# Fitting an antibody to a bacterial transcriptional regulator

A lysine projects from a helix of this bacterial transcriptional regulator, offering a long hydrocarbon stem and a positive tip. Nearby lie two tyrosines and a short loop. The binder facing this site is an antibody Fv, whose heavy chain (HC) and light chain (LC) are each numbered sequentially.

Target sequence: MKAIIEVKRRGSVFNPARKQIAEAGRGRTPDYRLSFESARTLFAELTPARLDLLNTLRGLGPSSVYALAKAAGRNYSNVHTDIARLTELGLVDRNEDDTVEVKFNAVEIRMALEQAA

Starting design: VH: EVQLVESGGGLVQPGGSLRLSCAASGFTVEDDDVHWVRQAPGKGLEWVASILVIGGLTYYADSVKGRFTISADTSKNTAYLQMNSLRAEDTAVYYCARASNSDYSPLLYTLDYWGQGTLVTVSS VL: DIQMTQSPSSLSASVGDRVTITCRASQSILNLLAWYQQKPGKAPKLLIYSASNLASGVPSRFSGSRSGTDFTLTISSLQPEDFATYYCQQYLSDPYTFGQGTKVEIK

The predicted pose of the binder on its target:
């Protein structure tokens, strides 16, 4: 399953509330889609540090935020803030035992360009 | 310079209580992690408890969970270990130690500074 | 909990010898392993962090290495001041856990 992150200029029907893409049992989990209104808002949310953190958490597996901070070599407060935001965006899952994890095997960022005149 | 000074050790009967103090200087207990590590006579190191004040987190070894409470008073820059229902096997030198919680430290989360230790003896 | 199995429990060696102490984690701890030195009557002192990096002021005869969940502390040329007990410690997951310790005695 991939996380596909898009810049949409208009008419995006996707939003974070549609994160239930994996509920349909077709033998393959559909990709998760997240749309931003601009490149500015996308990269304001998905900073290099947050993207690195997704990769660290993916490699670590289900973990406490404290263990993740240790694995990332970053202070706890900053990792906690980043994980909270990534969870709100649907890119991190919080389990019943309060561990966090990344279920995606890839993140793709897509932006359609204007057509040439 | 970073320093930690433990106090409050002594002789206590089984079932009794003691409160250990760890006075810190050169860092704040609010920003960095404080750990208690004990060493029974002639034995190895055993981690006891940790506090991460900024995260509101406390952790305990199973051997002390429910009996010991770690806390901090940031206004006095001091961490505490309240030890209740003491047993003979709790007899040890108790150290407090600091772990840096700063992005600029390469030693992040290691126990890089230790106090001198305070002896707790639990004996009838 | 992650268990740390340290060996040997003790060893005797001569000044100038190469000494190797091993520590095995019961599961992956990445490189989040520290080594401590403790001299009699003193608090432990950090030697190695992140499996292989020397703490400030630690002599270069000390080194650490990792192979999977196996970790090694090496003293390339043992000195009289290296008489001490050595502990490994994982710090990835709480609770922190220490190895049982290795007492190094100078012949």
């Amino acid at each position: 399953m991939k996380a596909i992150i898009e810049v949409k200029r208009r008419g995006s029907v996707f939003n974070p509330a549609r994160k239930q893409i994996a509920e349909a049992g077709r033998g393959r989990t559909p990709d998760y889609r997240l749309s931003f209104e601009s490149a500015r808002t996308l990269f304001a949310e998905l900073t290099p540090a947050r993207l690195d953190l997704l990769n660290t958490l993916r490699g670590l597996g289900p973990s406490s935020v404290y263990a993740l901070a240790k694995a990332a070599g970053r202070n706890y407060s900053n990792v906690h803030t980043d994980i909270a935001r990534l969870t709100e965006l649907g890119l991190v899952d919080r389990n019943e035992d309060d561990t966090v994890e990344v279920k995606f095997n890839a993140v793709e960022i897509r932006m359609a360009l204007e057509q040439a005149a | 310079e970073v320093q930690l000074v433990e106090s409050g050790g002594g002789l206590v009967q089984p079932g009794g209580s003691l409160r250990l103090s760890c006075a810190a200087s050169g860092f704040t207990v609010e920003d960095d992690d404080v750990h208690w590590v004990r060493q029974a006579p002639g034995k190895g190191l055993e981690w006891v408890a940790s506090i991460l004040v900024i995260g509101g987190l406390t952790y305990y070894a199973d051997s002390v969970k429910g009996r010991f409470t770690i806390s901090a008073d940031t206004s006095k820059n001091t961490a505490y270990l309240q030890m209740n229902s003491l047993r003979a096997e709790d007899t040890a030198v108790y150290y407090c130690a600091r772990a840096s919680n700063s992005d600029y430290s390469p030693l992040l989360y290691t126990l890089d500074y230790w106090g001198q230790g305070t002896l707790v003896t639990v004996s009838s | 909990d992650i268990q740390m199995t340290q060996s040997p429990s003790s060893l005797s060696a001569s000044v100038g010898d190469r000494v190797t102490i091993t520590c095995r984690a019961s599961q992956s701890i990445l490189n989040l392993l520290a080594w401590y030195q403790q001299k009699p009557g003193k608090a432990p002192k950090l030697l190695i962090y992140s499996a292989s990096n020397l703490a400030s002021g630690v002599p270069s005869r000390f080194s650490g290495s990792r192979s999977g969940t196996d970790f090694t502390l090496t003293i390339s040329s043992l000195q009289p001041e290296d008489f001490a007990t050595y502990y490994c410690q994982q710090y990835l997951s709480d609770p922190y856990t220490f190895g049982q310790g290795t007492k190094v005695e100078i012949k």

All structures and effects described here are model predictions, untested by experiment. Each round mutates the best design so far and is compared with it. Binder residues carry HC or LC; residues without a chain label are the target's.

## Lys70 and its neighbours

LC Tyr96, in CDR-L3, rests against the target's Lys70. Should LC Y96E be avoided? No, it is predicted to boost binding, and it is carried forward. The glutamate forms a salt bridge with Lys70, joining LC Asp94, and HC Asp33 now also lies against Tyr66. A negative charge probably suits the lysine's tip better than an aromatic ring does.

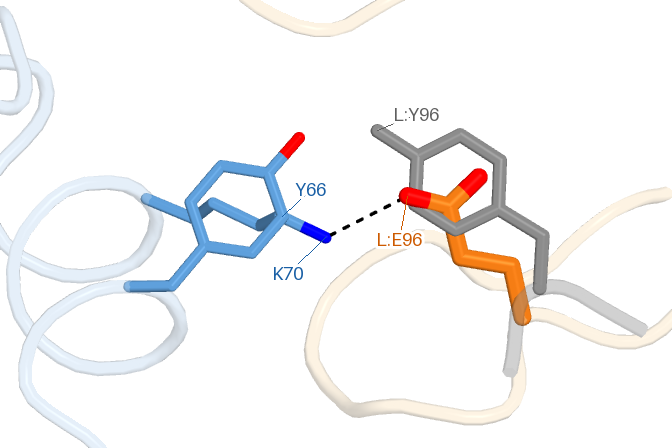
LC Y96E beside Tyr66 and Lys70, with the old side chain gray, the new one orange and target residues blue. Throughout, dashed lines are the polar contacts of just the one model drawn; the text goes by what most predictions agree on, which may be fewer bonds.

HC Leu57 touches Tyr76, while HC Tyr109, in CDR-H3, lies against Tyr66, Ala69, Lys70 and Arg74 and hydrogen-bonds to the backbone of Arg74 and Tyr76. Is HC L57V + HC Y109D a downgrade? Yes, a large one by prediction, and both mutations are dropped. The complex has no reliable modelled arrangement. Aspartate is too short to replace the ring and its hydroxyl, which is the likelier cause, though the smaller valine may contribute.

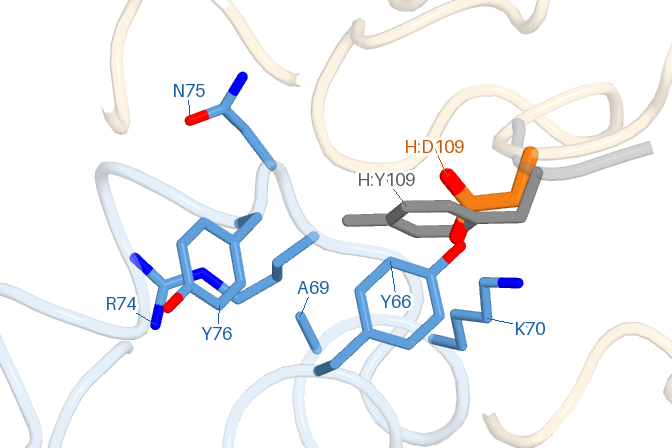
HC Y109D among Tyr66, Ala69, Lys70, Arg74, Asn75 and Tyr76.

LC Leu92 sits against Leu60 and Ala67, a nonpolar patch. Does LC L92I strengthen, weaken or preserve binding? It weakens it, by this estimate, so leucine stays. Isoleucine only grazes Ala67 and Lys70 and loses Leu60, while HC Asp33 loosens against Tyr66. Branching nearer the backbone probably gives the wrong shape to reach this patch.

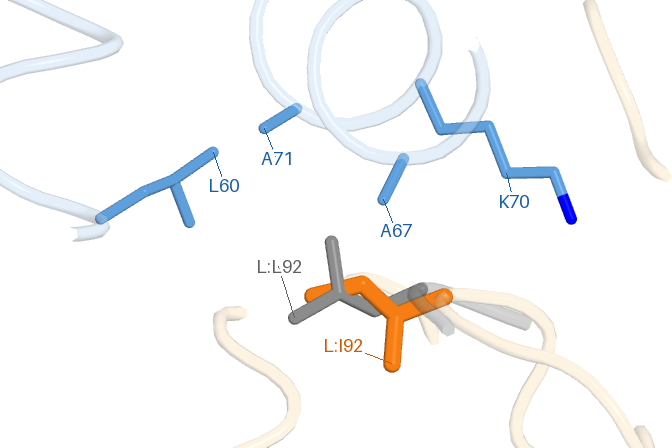
LC L92I near Leu60, Ala67, Lys70 and Ala71.

LC Leu32 leans on Lys70, and LC Glu96 pairs with its charge. Is binding lost with LC L32F + LC E96N? Yes, predicted binding declines steeply, and the pair is discarded. No dependable binding geometry emerges. Asparagine cannot keep the salt bridge and phenylalanine may crowd the helix, but their effects cannot be separated.

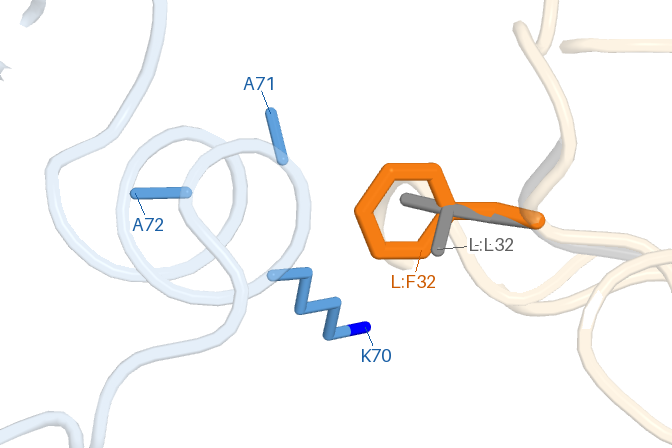
LC L32F laid onto the earlier design's pose, near Lys70, Ala71 and Ala72.

HC Tyr109 spans the helix and the adjoining loop, and LC Leu92 covers Leu60 and Ala67. Does HC Y109R + LC L92R make the binder stick better? No, predicted binding is far worse, and neither is kept. The binder cannot be placed with confidence. Both mutations put positive charge near Lys70 and remove well-fitted surfaces, so repulsion and poor fit are both plausible.

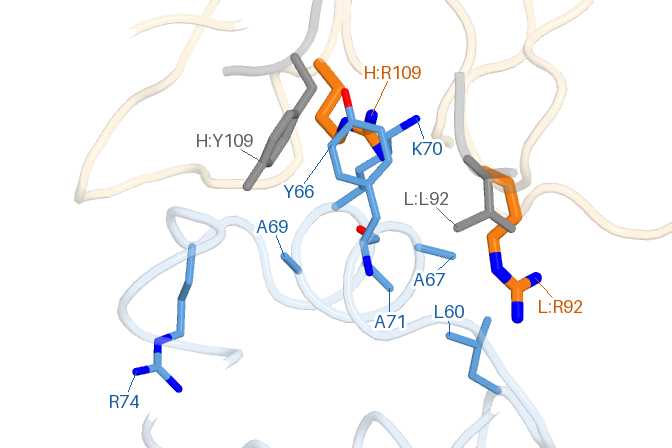
HC Y109R + LC L92R laid onto the earlier design's pose, with Leu60, Tyr66, Ala67, Ala69, Lys70, Ala71 and Arg74.

## The heavy-chain loops and CDR-L3

HC Thr28, in CDR-H1, and HC Leu107, in CDR-H3, make no lasting contact with the target. Should HC T28S + HC L107S be avoided? No, the pair improves predicted binding and joins the best design so far. Neither serine settles against the target, but HC Asn101 trades simple contact with Asn75 for hydrogen bonds to it. A shift in CDR-H3 could be responsible, though the contacts do not show which mutation matters.

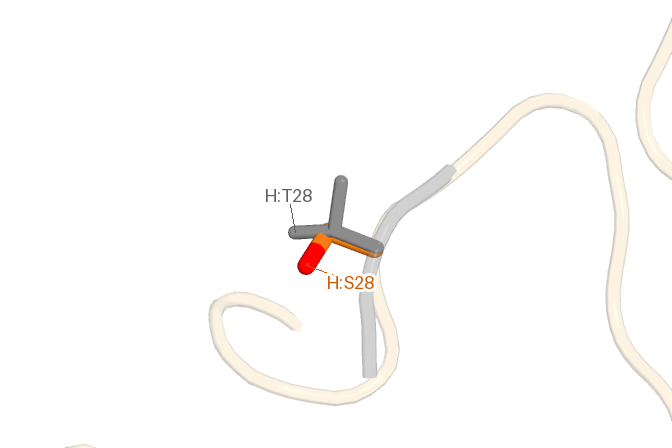
HC T28S, with no target residue close enough to be drawn.

HC Tyr109 lies against Lys70 and its neighbours, and LC Tyr91 hydrogen-bonds to Lys70 through its own backbone. Should HC Y109L + LC Y91E count as a step down? Yes, a large predicted one, and it is set aside. Again there is no trustworthy model of the complex. Leucine keeps hydrophobic character but lacks the ring and hydroxyl. Every replacement of HC Tyr109 has fared very badly, suggesting that it is an anchor, although each came with another mutation.

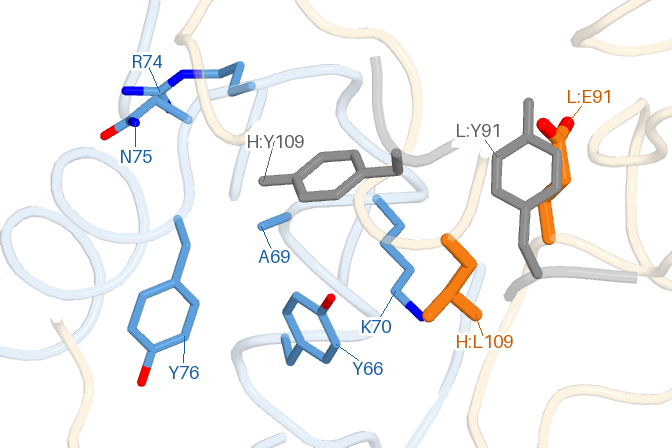
HC Y109L + LC Y91E laid onto the earlier design's pose, with Tyr66, Ala69, Lys70, Arg74, Asn75 and Tyr76.

HC Asp33, in CDR-H1, touches Tyr66 and hydrogen-bonds to it. What is the best estimate for HC D33I: stronger, weaker or preserved binding? Preserved, by this estimate, so the aspartate stays. Isoleucine keeps the contact without the hydrogen bond, and HC Asn101 loses its side-chain bond to Asn75. Nonpolar contact with the tyrosine apparently makes up for the lost polar interactions.

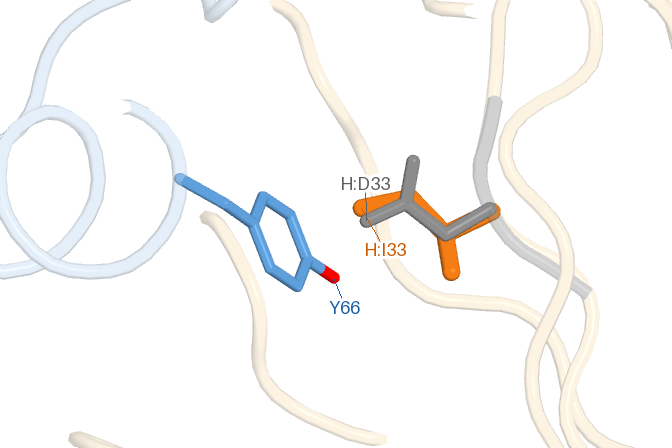
HC D33I beside Tyr66.

HC Asp33 still bonds to Tyr66, while LC Pro95, in CDR-L3, has no persistent target contact. Is binding lost with HC D33I + LC P95K? No, the prediction is a gain, and both are carried forward. The isoleucine behaves as before, and the new lysine makes no stable contact. However, the backbones of LC Leu92 and LC Ser93 now hydrogen-bond to Lys70, and LC Asp94 exchanges its salt bridge for a hydrogen bond to Ser64.

Since HC D33I alone is neutral, the gain points to LC P95K, by itself or in this combination. Removing proline may let the loop turn its backbone toward Lys70.

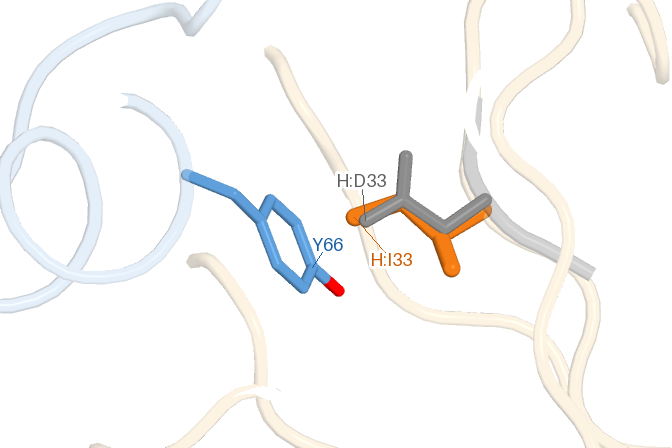
HC D33I next to Tyr66.

## The rim around Tyr76, Ala71 and the loop

HC Leu57, in CDR-H2, now touches both Tyr66 and Tyr76, and LC Leu30, in CDR-L1, touches Ala71. Does HC L57I + LC L30P tighten the hold on the target? No, predicted binding stays roughly where it was, and the pair is not adopted. Isoleucine keeps both tyrosine contacts. Proline leaves Ala71 and just brushes Leu60, while LC Leu92 regains Ala67. These positions seem to tolerate some nonpolar reshaping.

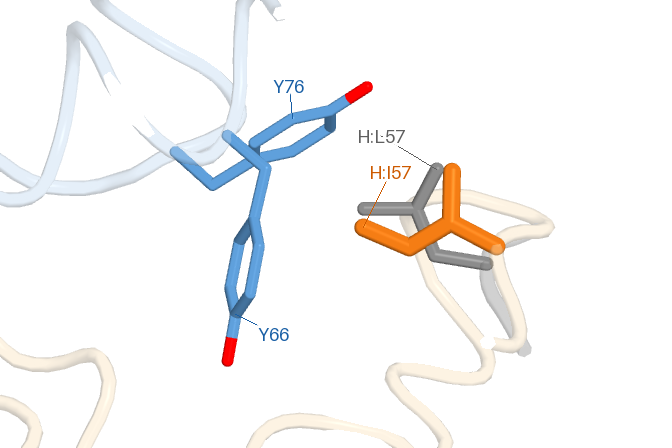
HC L57I beside Tyr66 and Tyr76.

HC Leu52 rests on Tyr76, and LC Leu32 on Lys70 and Ala71. Is HC L52N + LC L32A one to avoid? Yes, predicted binding drops, so both leucines stay. Asparagine only skims the tyrosines, alanine loses regular contact with the target, and LC Leu92 replaces LC Leu30 at Ala71. Reduced hydrophobic cover on either side could explain the result.

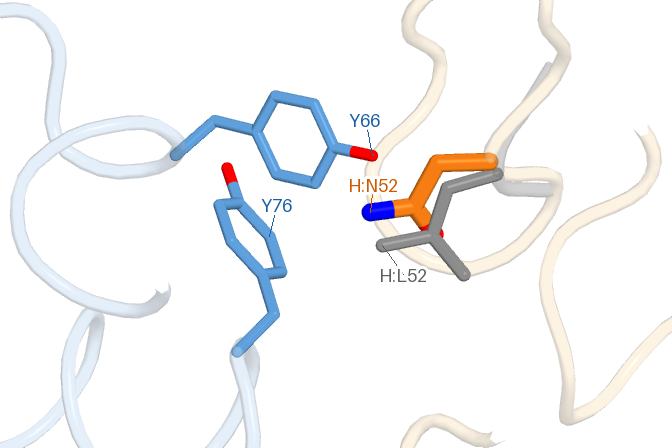
HC L52N near Tyr66 and Tyr76.

HC Asn101 bonds to Asn75 through its backbone and to the backbone of Tyr76 through its side chain; LC Leu32 covers Lys70 and Ala71. Is HC N101L + LC L32Y a downgrade? Yes, a large one in the prediction, and it is rejected. The new leucine keeps only the bond to Asn75. The tyrosine retains its contacts and adds hydrogen bonds to the backbone of Lys70 and Ala71, but LC Leu30 loses Ala71 and HC Leu57 loses Tyr66. The missing bond to Tyr76, displacement by the larger ring, or both may outweigh the additions.

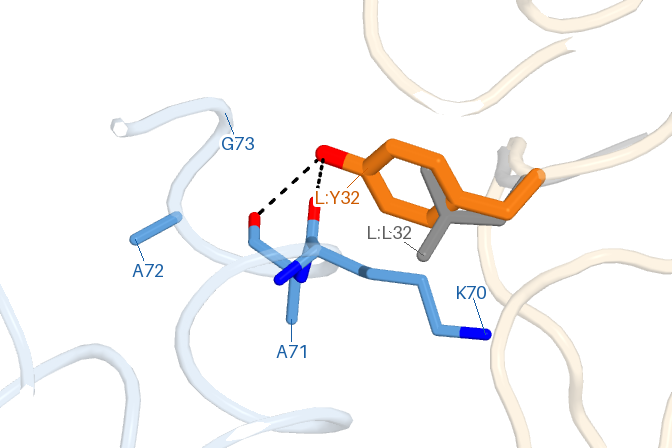
LC L32Y with Lys70, Ala71, Ala72 and Gly73.

HC Gly55 lies at the edge of contact with Tyr76, and HC Leu108 rests on Gly73 and Arg74. Does HC G55D + HC L108I strengthen, weaken or preserve binding? It preserves it, by this estimate, and the best design so far is unchanged. Aspartate contacts Tyr76 and Ser77 and hydrogen-bonds to the serine, while isoleucine keeps the loop contacts. LC Leu30 loses Ala71 and LC Leu92 picks up Ala67. A hydrogen bond at the rim may do little more than replace one to water.

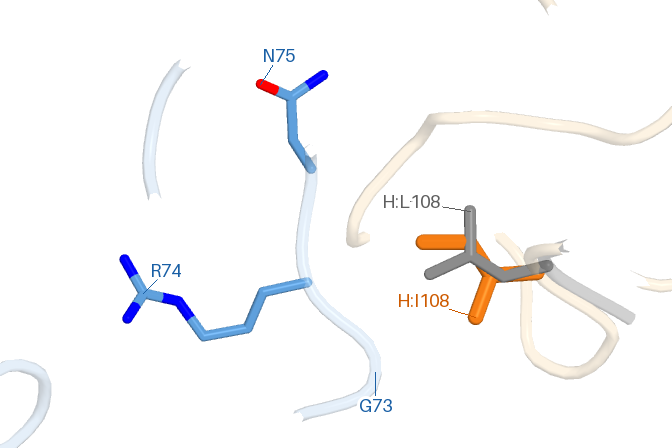
HC L108I beside Gly73, Arg74 and Asn75.

HC Asp103 lies against Arg74 and Asn75 and bonds to the backbone of Asn75, while the backbone of LC Tyr91 bonds to Lys70. Is binding lost with HC D103Y + LC Y91K? Yes, predicted binding declines, and neither is retained. The new tyrosine finds no consistent contact. The lysine keeps the backbone bond, and LC Glu96 gains a hydrogen bond to Tyr66. Losing the aspartate's hold on the loop is a likely cause, though added positive charge near Lys70 may also cost.

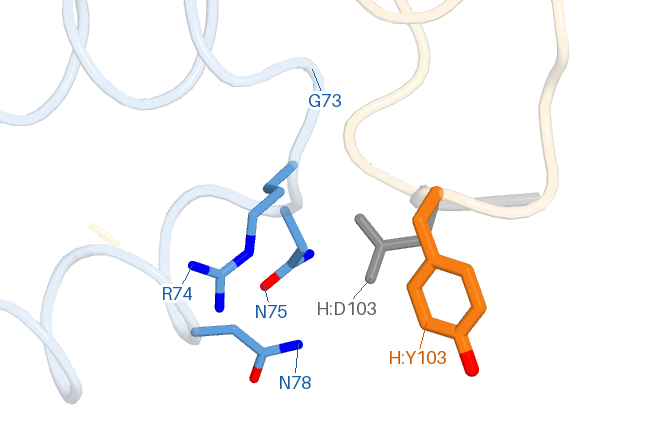
HC D103Y near Gly73, Arg74, Asn75 and Asn78.

HC Tyr59 lies against Tyr66, and LC Leu32 against Lys70 and Ala71. Does HC Y59N + LC L32Y make the binder stick better? No, it makes predicted binding much worse, and it is dropped. Asparagine hardly reaches Tyr66. The new tyrosine again bonds to the helix backbone, but LC Leu30 loses Ala71 and LC Leu92 loses its bond to Lys70. Every pair with an aromatic ring at LC position 32 falls steeply, which suggests crowding without isolating it.

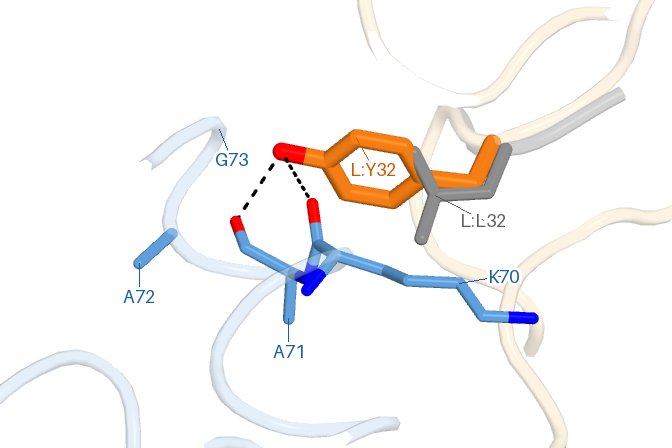
LC L32Y next to Lys70, Ala71, Ala72 and Gly73.

## The whole interface

The best design overall carries HC T28S + HC D33I + HC L107S + LC P95K + LC Y96E. It is predicted to bind far better than the starting design, with a confidently modelled interface.

Final design: VH: EVQLVESGGGLVQPGGSLRLSCAASGFSVEDDIVHWVRQAPGKGLEWVASILVIGGLTYYADSVKGRFTISADTSKNTAYLQMNSLRAEDTAVYYCARASNSDYSPSLYTLDYWGQGTLVTVSS VL: DIQMTQSPSSLSASVGDRVTITCRASQSILNLLAWYQQKPGKAPKLLIYSASNLASGVPSRFSGSRSGTDFTLTISSLQPEDFATYYCQQYLSDKETFGQGTKVEIK

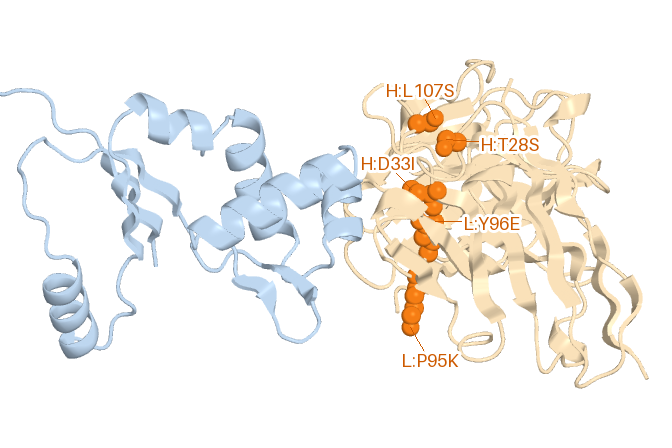
The whole final complex, with the target pale blue, the binder pale orange and side chains that differ from the start as orange spheres.

At Lys70, the predictions favor glutamate at LC position 96 for the charge, backbone hydrogen bonds from LC positions 91 to 93, and leucine at LC position 32 alongside. Lysine in place of LC Pro95 appears to help indirectly, as do the paired serines at HC positions 28 and 107.

Around Tyr66 and Tyr76, they favor hydrophobic or aromatic cover from HC Leu52, HC Leu57 and HC Tyr59, with either isoleucine or aspartate acceptable at HC position 33. HC Tyr109 links helix and loop, and HC Asn101 and HC Asp103 supply small polar side chains for the target's backbone. Leu60 prefers leucine over isoleucine at LC position 92, while the rim seems more forgiving.

The predictions argue against replacing HC Tyr109, enlarging or truncating LC Leu32, swapping positive side chains into LC positions 91 and 92, and giving up the salt bridge from LC Glu96 or the polar hold on the loop. These cautions come from paired mutations, so each is less certain than the outcome of its pair.